A minibinder for the phosphatase domain of human Slingshot homolog 2

The surface covered by this binder lies on the tyrosine-protein phosphatase domain of human protein phosphatase Slingshot homolog 2. A helical stretch near the start of the domain presents a tryptophan and a leucine among polar and acidic side chains, and neighboring loops add hydrophobic residues and a lysine.

Target sequence: SPTQIFEHVFLGSEWNASNLEDLQNRGVRYILNVTREIDNFFPGVFEYHNIRVYDEEATDLLAYWNDTYKFISKAKKHGSKCLVHCKMGVSRSASTVIAYAMKEYGWNLDRAYDYVKERRTVTKPNPSFMRQLEEYQGILLA

The starting design, a minibinder of 65 residues, laid two helices against this surface.

Starting sequence: MSSERNEEIARRLLRLGSAFNELFEEIIEELEASGKATEEELEAFMSAFRNFFAALYRLYFRLRQ

Co-folded model of the target and the binder:
Amino acid sequence: SPTQIFEHVFLGSEWNASNLEDLQNRGVRYILNVTREIDNFFPGVFEYHNIRVYDEEATDLLAYWNDTYKFISKAKKHGSKCLVHCKMGVSRSASTVIAYAMKEYGWNLDRAYDYVKERRTVTKPNPSFMRQLEEYQGILLA
Amino acid sequence: MSSERNEEIARRLLRLGSAFNELFEEIIEELEASGKATEEELEAFMSAFRNFFAALYRLYFRLRQ
Repeated sequence: SPTQIFEHVFLGSEWNASNLEDLQNRGVRYILNVTREIDNFFPGVFEYHNIRVYDEEATDLLAYWNDTYKFISKAKKHGSKCLVHCKMGVSRSASTVIAYAMKEYGWNLDRAYDYVKERRTVTKPNPSFMRQLEEYQGILLA
Repeated sequence: MSSERNEEIARRLLRLGSAFNELFEEIIEELEASGKATEEELEAFMSAFRNFFAALYRLYFRLRQ
């Protein structure tokens, strides 16, 4: 099952994103797909935003975190919920939710990481994404 | 009448998709943790289910038109 991180934010895998009935029962209306390789399963049913990247050292996720922040915030503003997913729900999407938490709640990286990891224990951003989260922390403090 | 039959079939497709989706997620996690499946075998298995769900939902939406 997808992991609820905040009232309006679920973090999960492609398999969570492919379960139409479960998503509708949870009140999800917005899906943030943080993959190059996984298509959107239900165009026309959910509102999608796509960050077409691979889970690789060279991937620049930081470049997209203002865009992803706006999309997740849109779900909250409309009183709805967002699924943030990648393939396994452990690196690309987890990093994006951690970044969201840092900006939305003013948390430092350690706090945001711990909050997400405690709820979704498989959370493991690749080392490049962790470095990008450290850079993002500096940007947000400036 | 025909519409009622289509809705019944659509409900069955939705239940089938949900039931298999839950079990499939668990099995994938167990296979990865075990280390017994090769990356190629695991990716082929996941690809087959991805195709299965795509076909299932294509029929589901067709019936609800």

All structures and effects on binding described here came from computation, not from experiment. Each step was made on the current lead, the best design up to that point, and compared with it.

1. L14Y replaced a leucine on the binder's first helix that rested against target Leu20 and Glu21. Predicted binding was greatly reduced. No reliable pose emerged, so the cause was uncertain, although the larger ring may have been hard to accommodate in these surroundings.

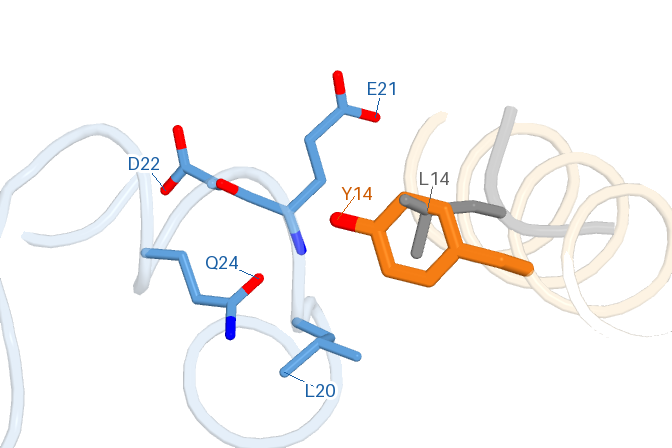
L14Y is shown with the old side chain in gray, the new one in orange, and target Leu20, Glu21, Asp22 and Gln24 in blue. In every panel, a dashed line is a polar contact in that particular model; the text follows the consensus of the predictions, so the two can differ.

2. L14I exchanged the same leucine, beside target Leu20 and Glu21, for its isomer. The substitution sharply reduced predicted binding, and the binder could not be placed with confidence. Since isoleucine is similarly hydrophobic but branches nearer the backbone, shape probably mattered.

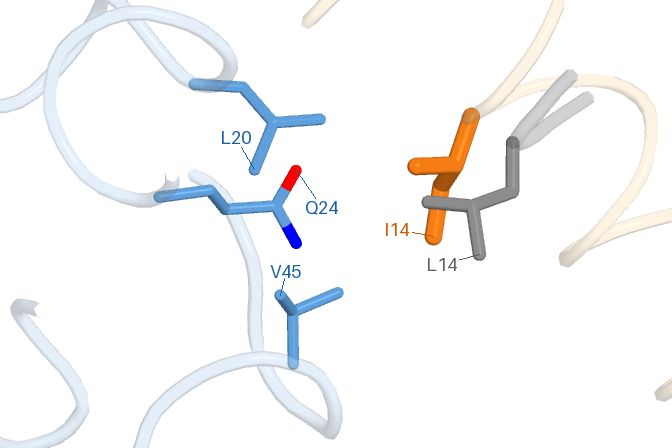
L14I is shown with target Leu20, Gln24 and Val45, the old binder overlaid on the new pose.

3. F53Y added a hydroxyl to a second-helix ring that touched target Trp15. Predicted binding was essentially unchanged, and the substitution was not kept. Binder Tyr53 lay against target Ser18, while binder Phe49 took up contact with Trp15, perhaps compensating for the shift.

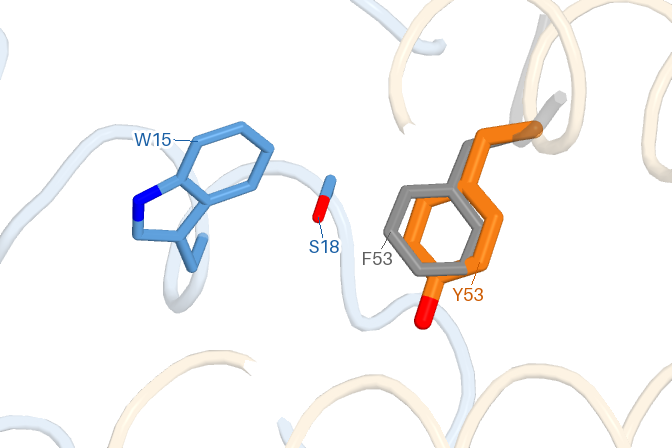
F53Y is shown with target Trp15 and Ser18.

4. N21A/M46I/N51R altered both helices. Binder Asn21 had hydrogen-bonded to target Ser18 and the Trp15 backbone and touched Asn19; binder Met46 had met target Trp15 and Lys87; binder Asn51 had no regular partner. Predicted binding stayed about the same, and the current lead was retained. Ala21 kept only the Asn19 contact and Ile46 only Trp15, while Arg51 remained free. A new hydrogen bond from the backbone of binder Ser18 to target Asn19 may have offset the losses.

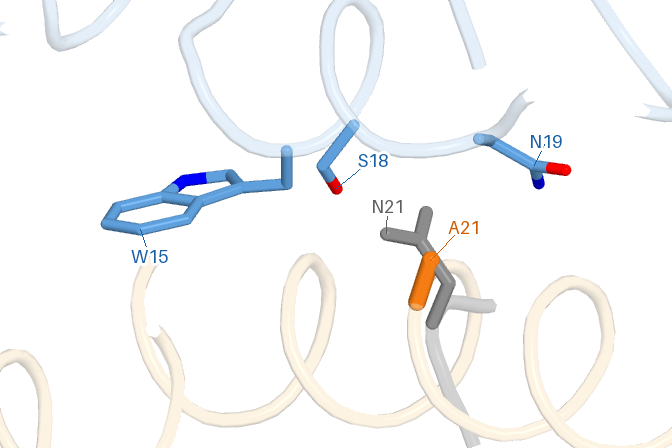
N21A is shown with target Trp15, Ser18 and Asn19.

5. E25S/F53N/F61V shortened three binder side chains. Glu25 had hydrogen-bonded to target Asn16 and the Ser1 backbone, Phe53 had touched target Trp15, and Phe61 had covered target Phe42 and Val45. A large reduction in predicted binding followed, with no dependable pose. Losing two aromatic rings was a plausible cause, but could not be separated from losing the glutamate.

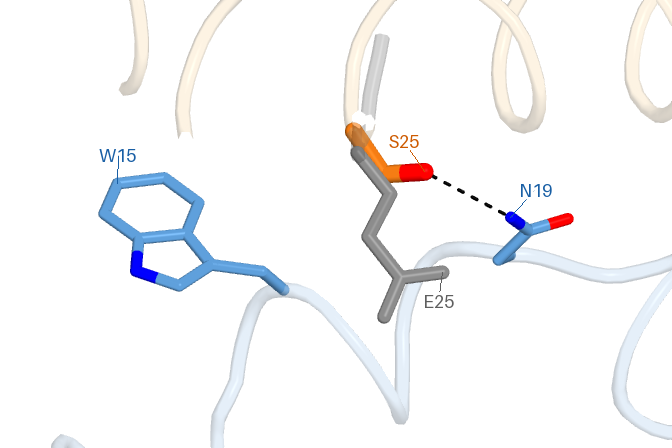
E25S is shown with target Trp15 and Asn19, the old binder overlaid on the new pose.

6. N21Q/F24V/R50H changed three binder residues that all contacted target Trp15. Arg50 had also formed a salt bridge with target Glu14 and touched Ile38. Predicted binding was severely reduced, and the binder's position became uncertain. Together, the substitutions may have disrupted the fit around the tryptophan and weakened the charge pairing, since histidine is shorter than arginine and mostly neutral.

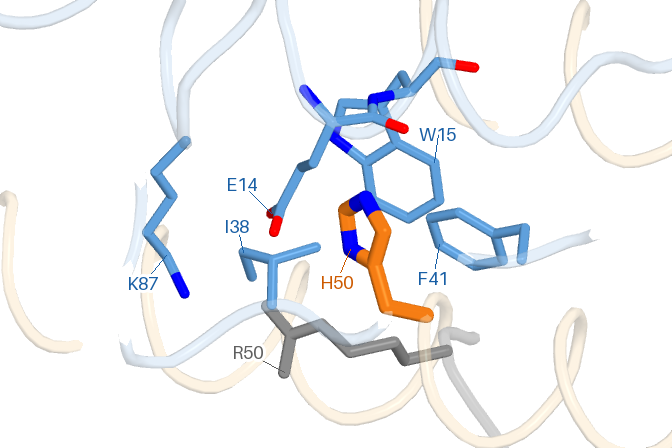
R50H is shown with target Glu14, Trp15, Ile38, Phe41 and Lys87.

7. R12E reversed the charge of a first-helix residue that had no lasting contact with the target. Predicted binding was reduced. Glu12 found no partner either, but binder Leu14 and Ser18 both lost contact with target Glu21. The effect was presumably indirect, perhaps because a more negative helix suited this acidic part of the target less well.

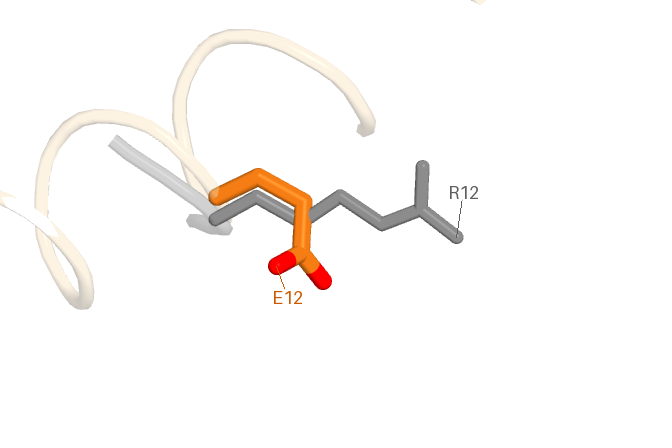
R12E is shown with no target residue near enough to draw.

8. L14R put a charged side chain in place of the leucine lying on target Leu20 and Glu21. This reduced predicted binding. The binder adopted a different pose, in which Arg14 hydrogen-bonded to the backbone of target Phe41 and touched Pro43. Arginine apparently suited the original site poorly, despite the glutamate there.

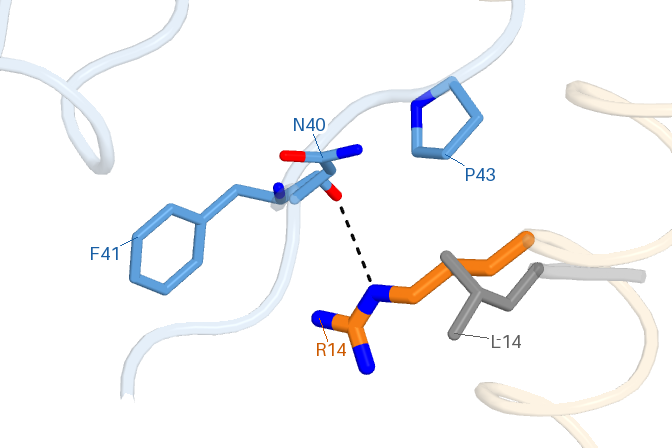
L14R is shown with target Asn40, Phe41 and Pro43, the old binder overlaid on the new pose.

9. M46V/Y60M/F61L exchanged three second-helix residues that had contacted, respectively, target Trp15 and Lys87, Leu20, and Phe42 and Val45. Predicted binding was greatly reduced, and no trustworthy arrangement was found. All the replacements were hydrophobic, which suggested that size and shape also counted at one or more of these positions.

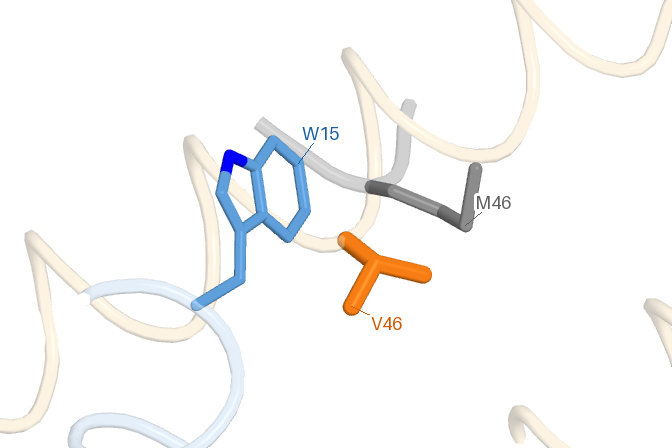
M46V is shown with target Trp15, the old binder overlaid on the new pose.

10. E43A/Y57S/F61Y also fell on the second helix. Binder Glu43 had paired with target Lys87, Tyr57 had touched target Leu20 and Phe42 and hydrogen-bonded to the target's Ser18 backbone, and Phe61 had met target Phe42 and Val45. The result was much reduced predicted binding, without a clear pose. The missing salt bridge, the lost ring or the hydroxyl added to a nonpolar patch could each have contributed.

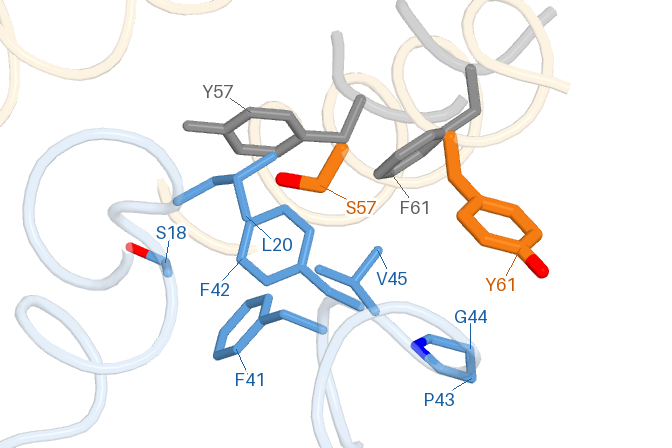
F61Y and Y57S are shown with target Ser18, Leu20, Phe41, Phe42, Pro43, Gly44 and Val45.

11. S3T/A48G/A54R changed a loop serine and two second-helix alanines, none in steady contact with the target. Predicted binding was greatly improved, and this design became the current lead. Binder Arg54 hydrogen-bonded to the backbone of target Asp39 and lay against Asp39 and Phe41, while Thr3 and Gly48 stayed out of the interface. Binder Met46 lost its contact with target Lys87, and binder Tyr57 its hydrogen bond. Arginine was the likeliest source of the gain, being long enough to reach the loop and donate to a backbone carbonyl, but it was never tested alone.

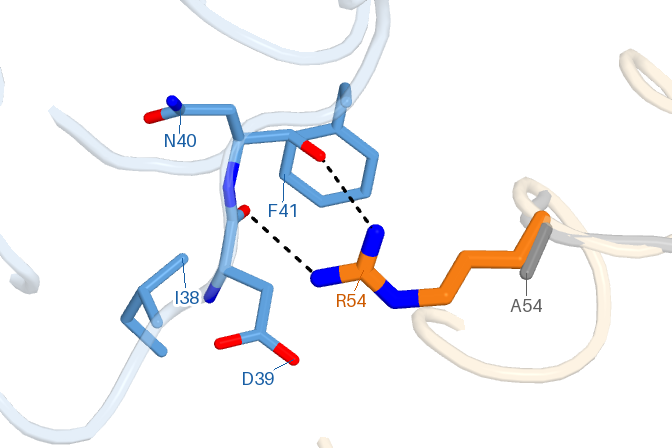
A54R is shown with target Ile38, Asp39, Asn40 and Phe41.

12. N21S shortened the binder asparagine that, in the current lead, hydrogen-bonded to target Ser18, Asn19 and the Trp15 backbone. Predicted binding was reduced. Serine still touched Asn19 but kept only the hydrogen bond to Ser18, and binder Arg54 lost its bond to target Asp39. A single hydroxyl probably could not span the partners that the amide had joined.

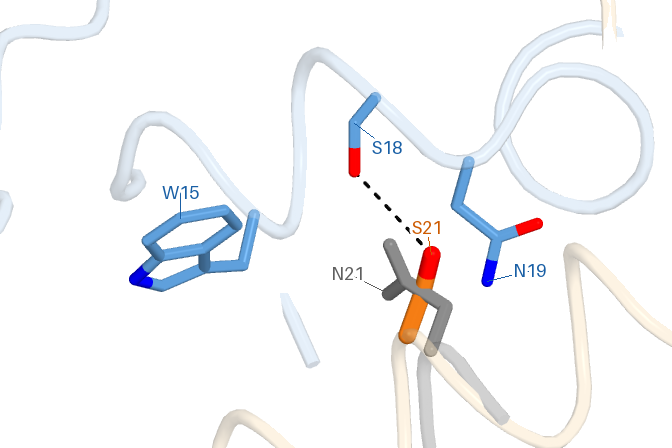
N21S is shown with target Trp15, Ser18 and Asn19.

13. L14R/N21S/E22N altered the first helix, where Leu14 met target Leu20 and Glu21, Asn21 made the bonds just described, and Glu22 only grazed target Asn19. Predicted binding was strongly reduced, leaving no well-defined pose. The first two substitutions had each been unfavorable alone, and their costs may have accumulated.

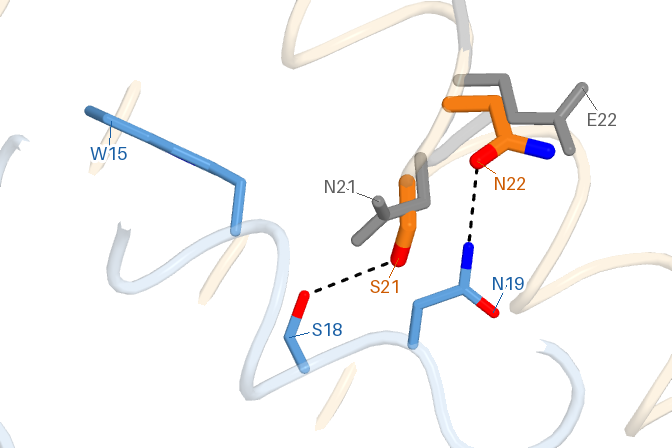
N21S and E22N are shown with target Trp15, Ser18 and Asn19.

14. N21Q/R50H/R54Y replaced the same asparagine and two binder arginines. Arg50 had paired with target Glu14 and lain along Trp15, Ile38 and Phe41, while Arg54 had engaged target Asp39 and Phe41. The combination greatly reduced predicted binding, and the pose was unreliable. Neither ring was likely to match arginine's flexible reach and charge, although the glutamine may also have been responsible.

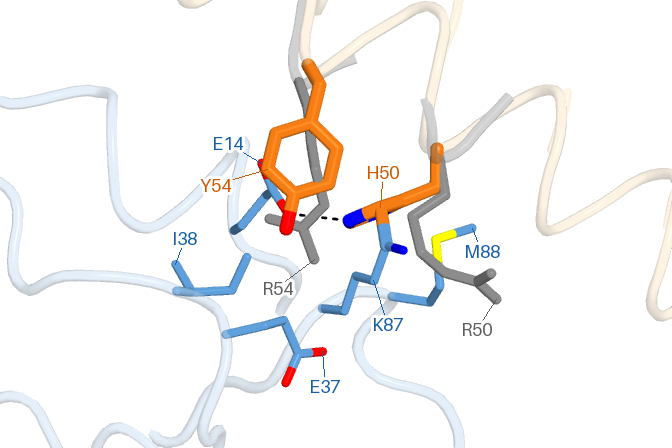
R50H and R54Y are shown with target Glu14, Glu37, Ile38, Lys87 and Met88, the old binder overlaid on the new pose.

15. L14Y/S18Y/E25S ran along the first helix. Binder Leu14 had touched target Leu20 and Glu21, binder Ser18 had hydrogen-bonded to that glutamate, and binder Glu25 had bonded to target Ser1 and Asn16. Predicted binding was heavily reduced, with no convincing placement. Two tyrosines a turn apart may have crowded the interface, while Ser25 was probably too short for the former bonds.

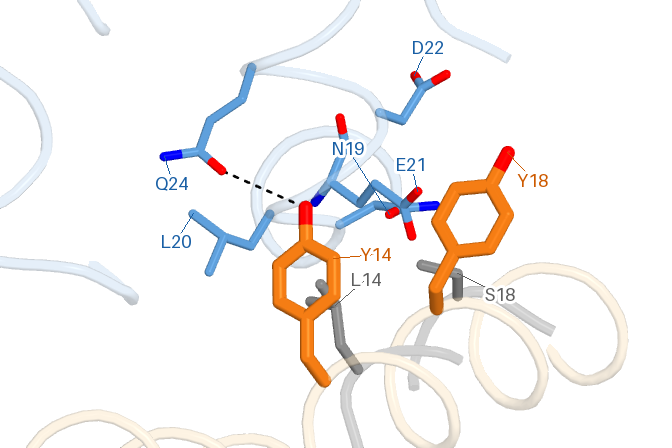
L14Y and S18Y are shown with target Asn19, Leu20, Glu21, Asp22 and Gln24.

16. S18G/A44S/F49M removed the binder hydroxyl that bonded to target Glu21 and changed two second-helix residues with no consistent target contact. Predicted binding improved slightly, and all three substitutions were carried forward. The backbone of binder Gly18 hydrogen-bonded to target Asn19, binder Met49 settled against target Trp15, and Ser44 remained free. Binder Glu25 also gained contacts with target Ser13 and Trp15, and Met46 regained target Lys87. Closer approach at the glycine or flexible packing by the new methionine might have supplied the small gain.

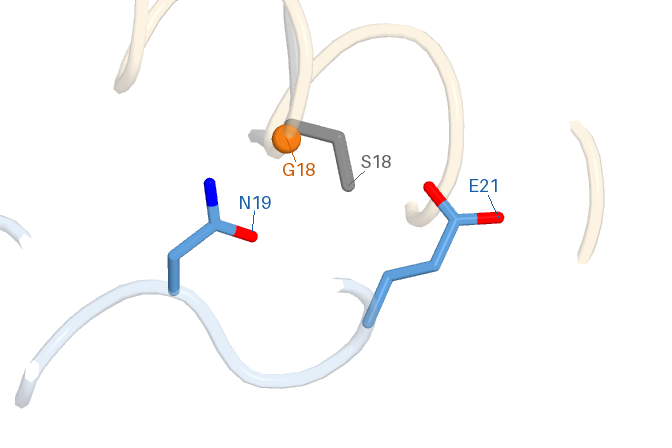
S18G is shown with target Asn19 and Glu21.

17. L14Y was made on the new current lead, whose Leu14 still rested on target Leu20 and Glu21. Predicted binding was improved, and the substitution was kept. Tyr14 preserved both contacts and added a hydrogen bond to target Gln24, the probable source of the benefit, although binder Glu25 lost its bond to target Ser13. The same substitution had been very costly in step 1, so its effect depended on the intervening changes. Binder Gly18, one turn away, may have made room for the ring, but no variant isolated that effect.

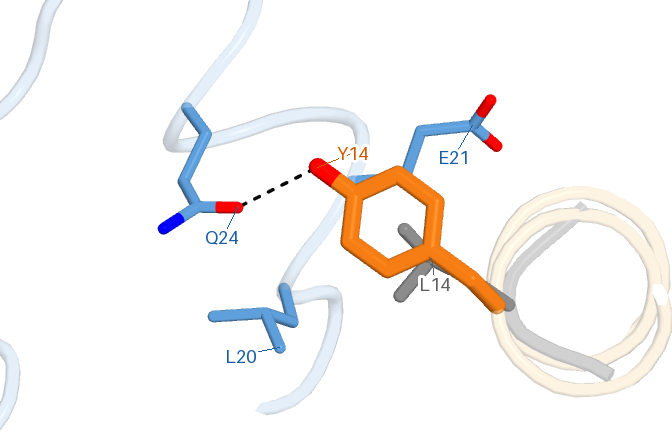
L14Y is shown with target Leu20, Glu21 and Gln24.

18. E7L/E32R/M46E changed binder Glu7, which had no steady partner, Glu32, which brushed target Met88, and Met46, which lay on target Trp15. Predicted binding was greatly reduced. In the altered pose, Leu7 just reached target Glu135, and neither Arg32 nor Glu46 held a contact. Placing a carboxylate against the tryptophan was a plausible cause, though the other charge changes could have contributed.

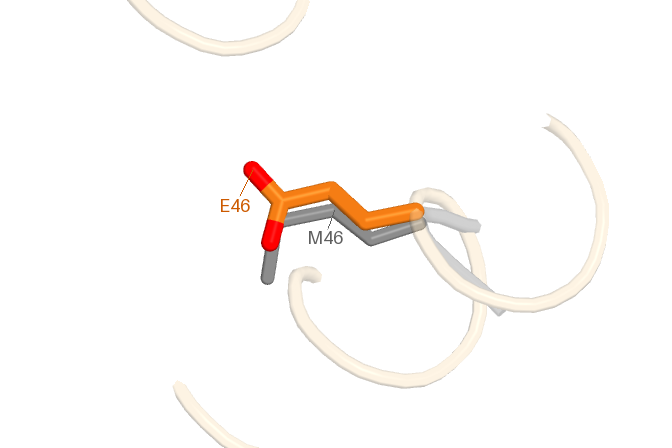
M46E is shown with the old binder overlaid on the new pose and no target residue near enough to draw.

19. N21A removed the binder amide that hydrogen-bonded to target Ser18 and the Trp15 backbone and touched Asn19. Predicted binding was reduced. Alanine kept only the Asn19 contact, and binder Arg50 drew away from target Trp15 and Phe41. New hydrogen bonds from binder Glu22 to target Ser1 and Asn19 apparently did not compensate. The tolerance of alanine in step 4 may have depended on its companion substitutions or on the earlier sequence.

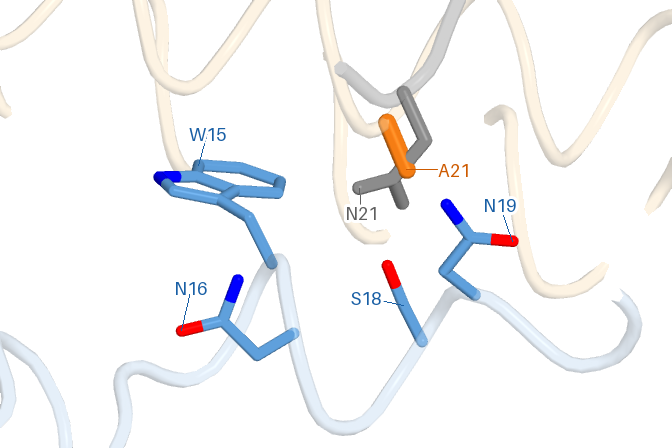
N21A is shown with target Trp15, Asn16, Ser18 and Asn19.

The best design overall came from step 17 and carried S3T/L14Y/S18G/A44S/A48G/F49M/A54R. Its predicted binding was greatly improved over the start, and its interface was modelled with confidence.

Final sequence: MSTERNEEIARRLYRLGGAFNELFEEIIEELEASGKATEEELESFMSGMRNFFRALYRLYFRLRQ

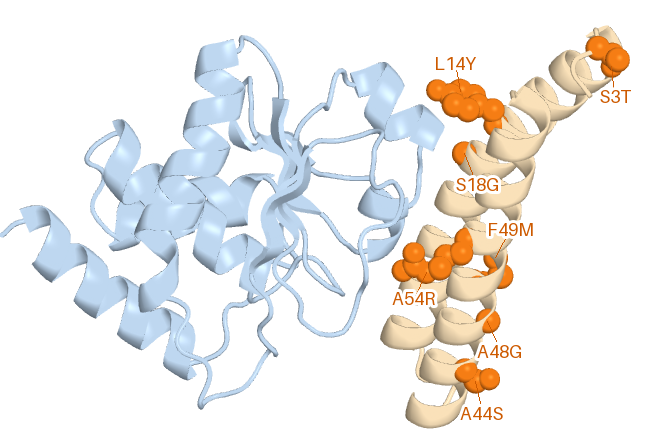
The final complex is shown with the target in pale blue, the binder in pale orange, and side chains that differ from the start as orange spheres.

The predictions favored a binder that surrounded target Trp15 with hydrophobic side chains, here Phe24, Met46, Met49 and Phe53, and covered target Leu20, Phe42 and Val45 with the rings of binder Tyr57, Tyr60 and Phe61. Around this packing, binder Asn21 and Glu25 supplied hydrogen bonds, and binder Glu43 and Arg50 paired with target Lys87 and Glu14, respectively. The largest gain accompanied an arginine at binder position 54, reaching the target loop at Asp39 and Phe41. Tyrosine at binder position 14 was favored only in a sequence that included glycine at 18.

The predictions disfavored isoleucine or arginine at binder position 14, glutamate at 12, and shortening Asn21 on its own. They also went against combinations that shrank the interface aromatics, replaced the contacting arginines or put a charge at binder position 46, although the share of each substitution in those losses remained unresolved.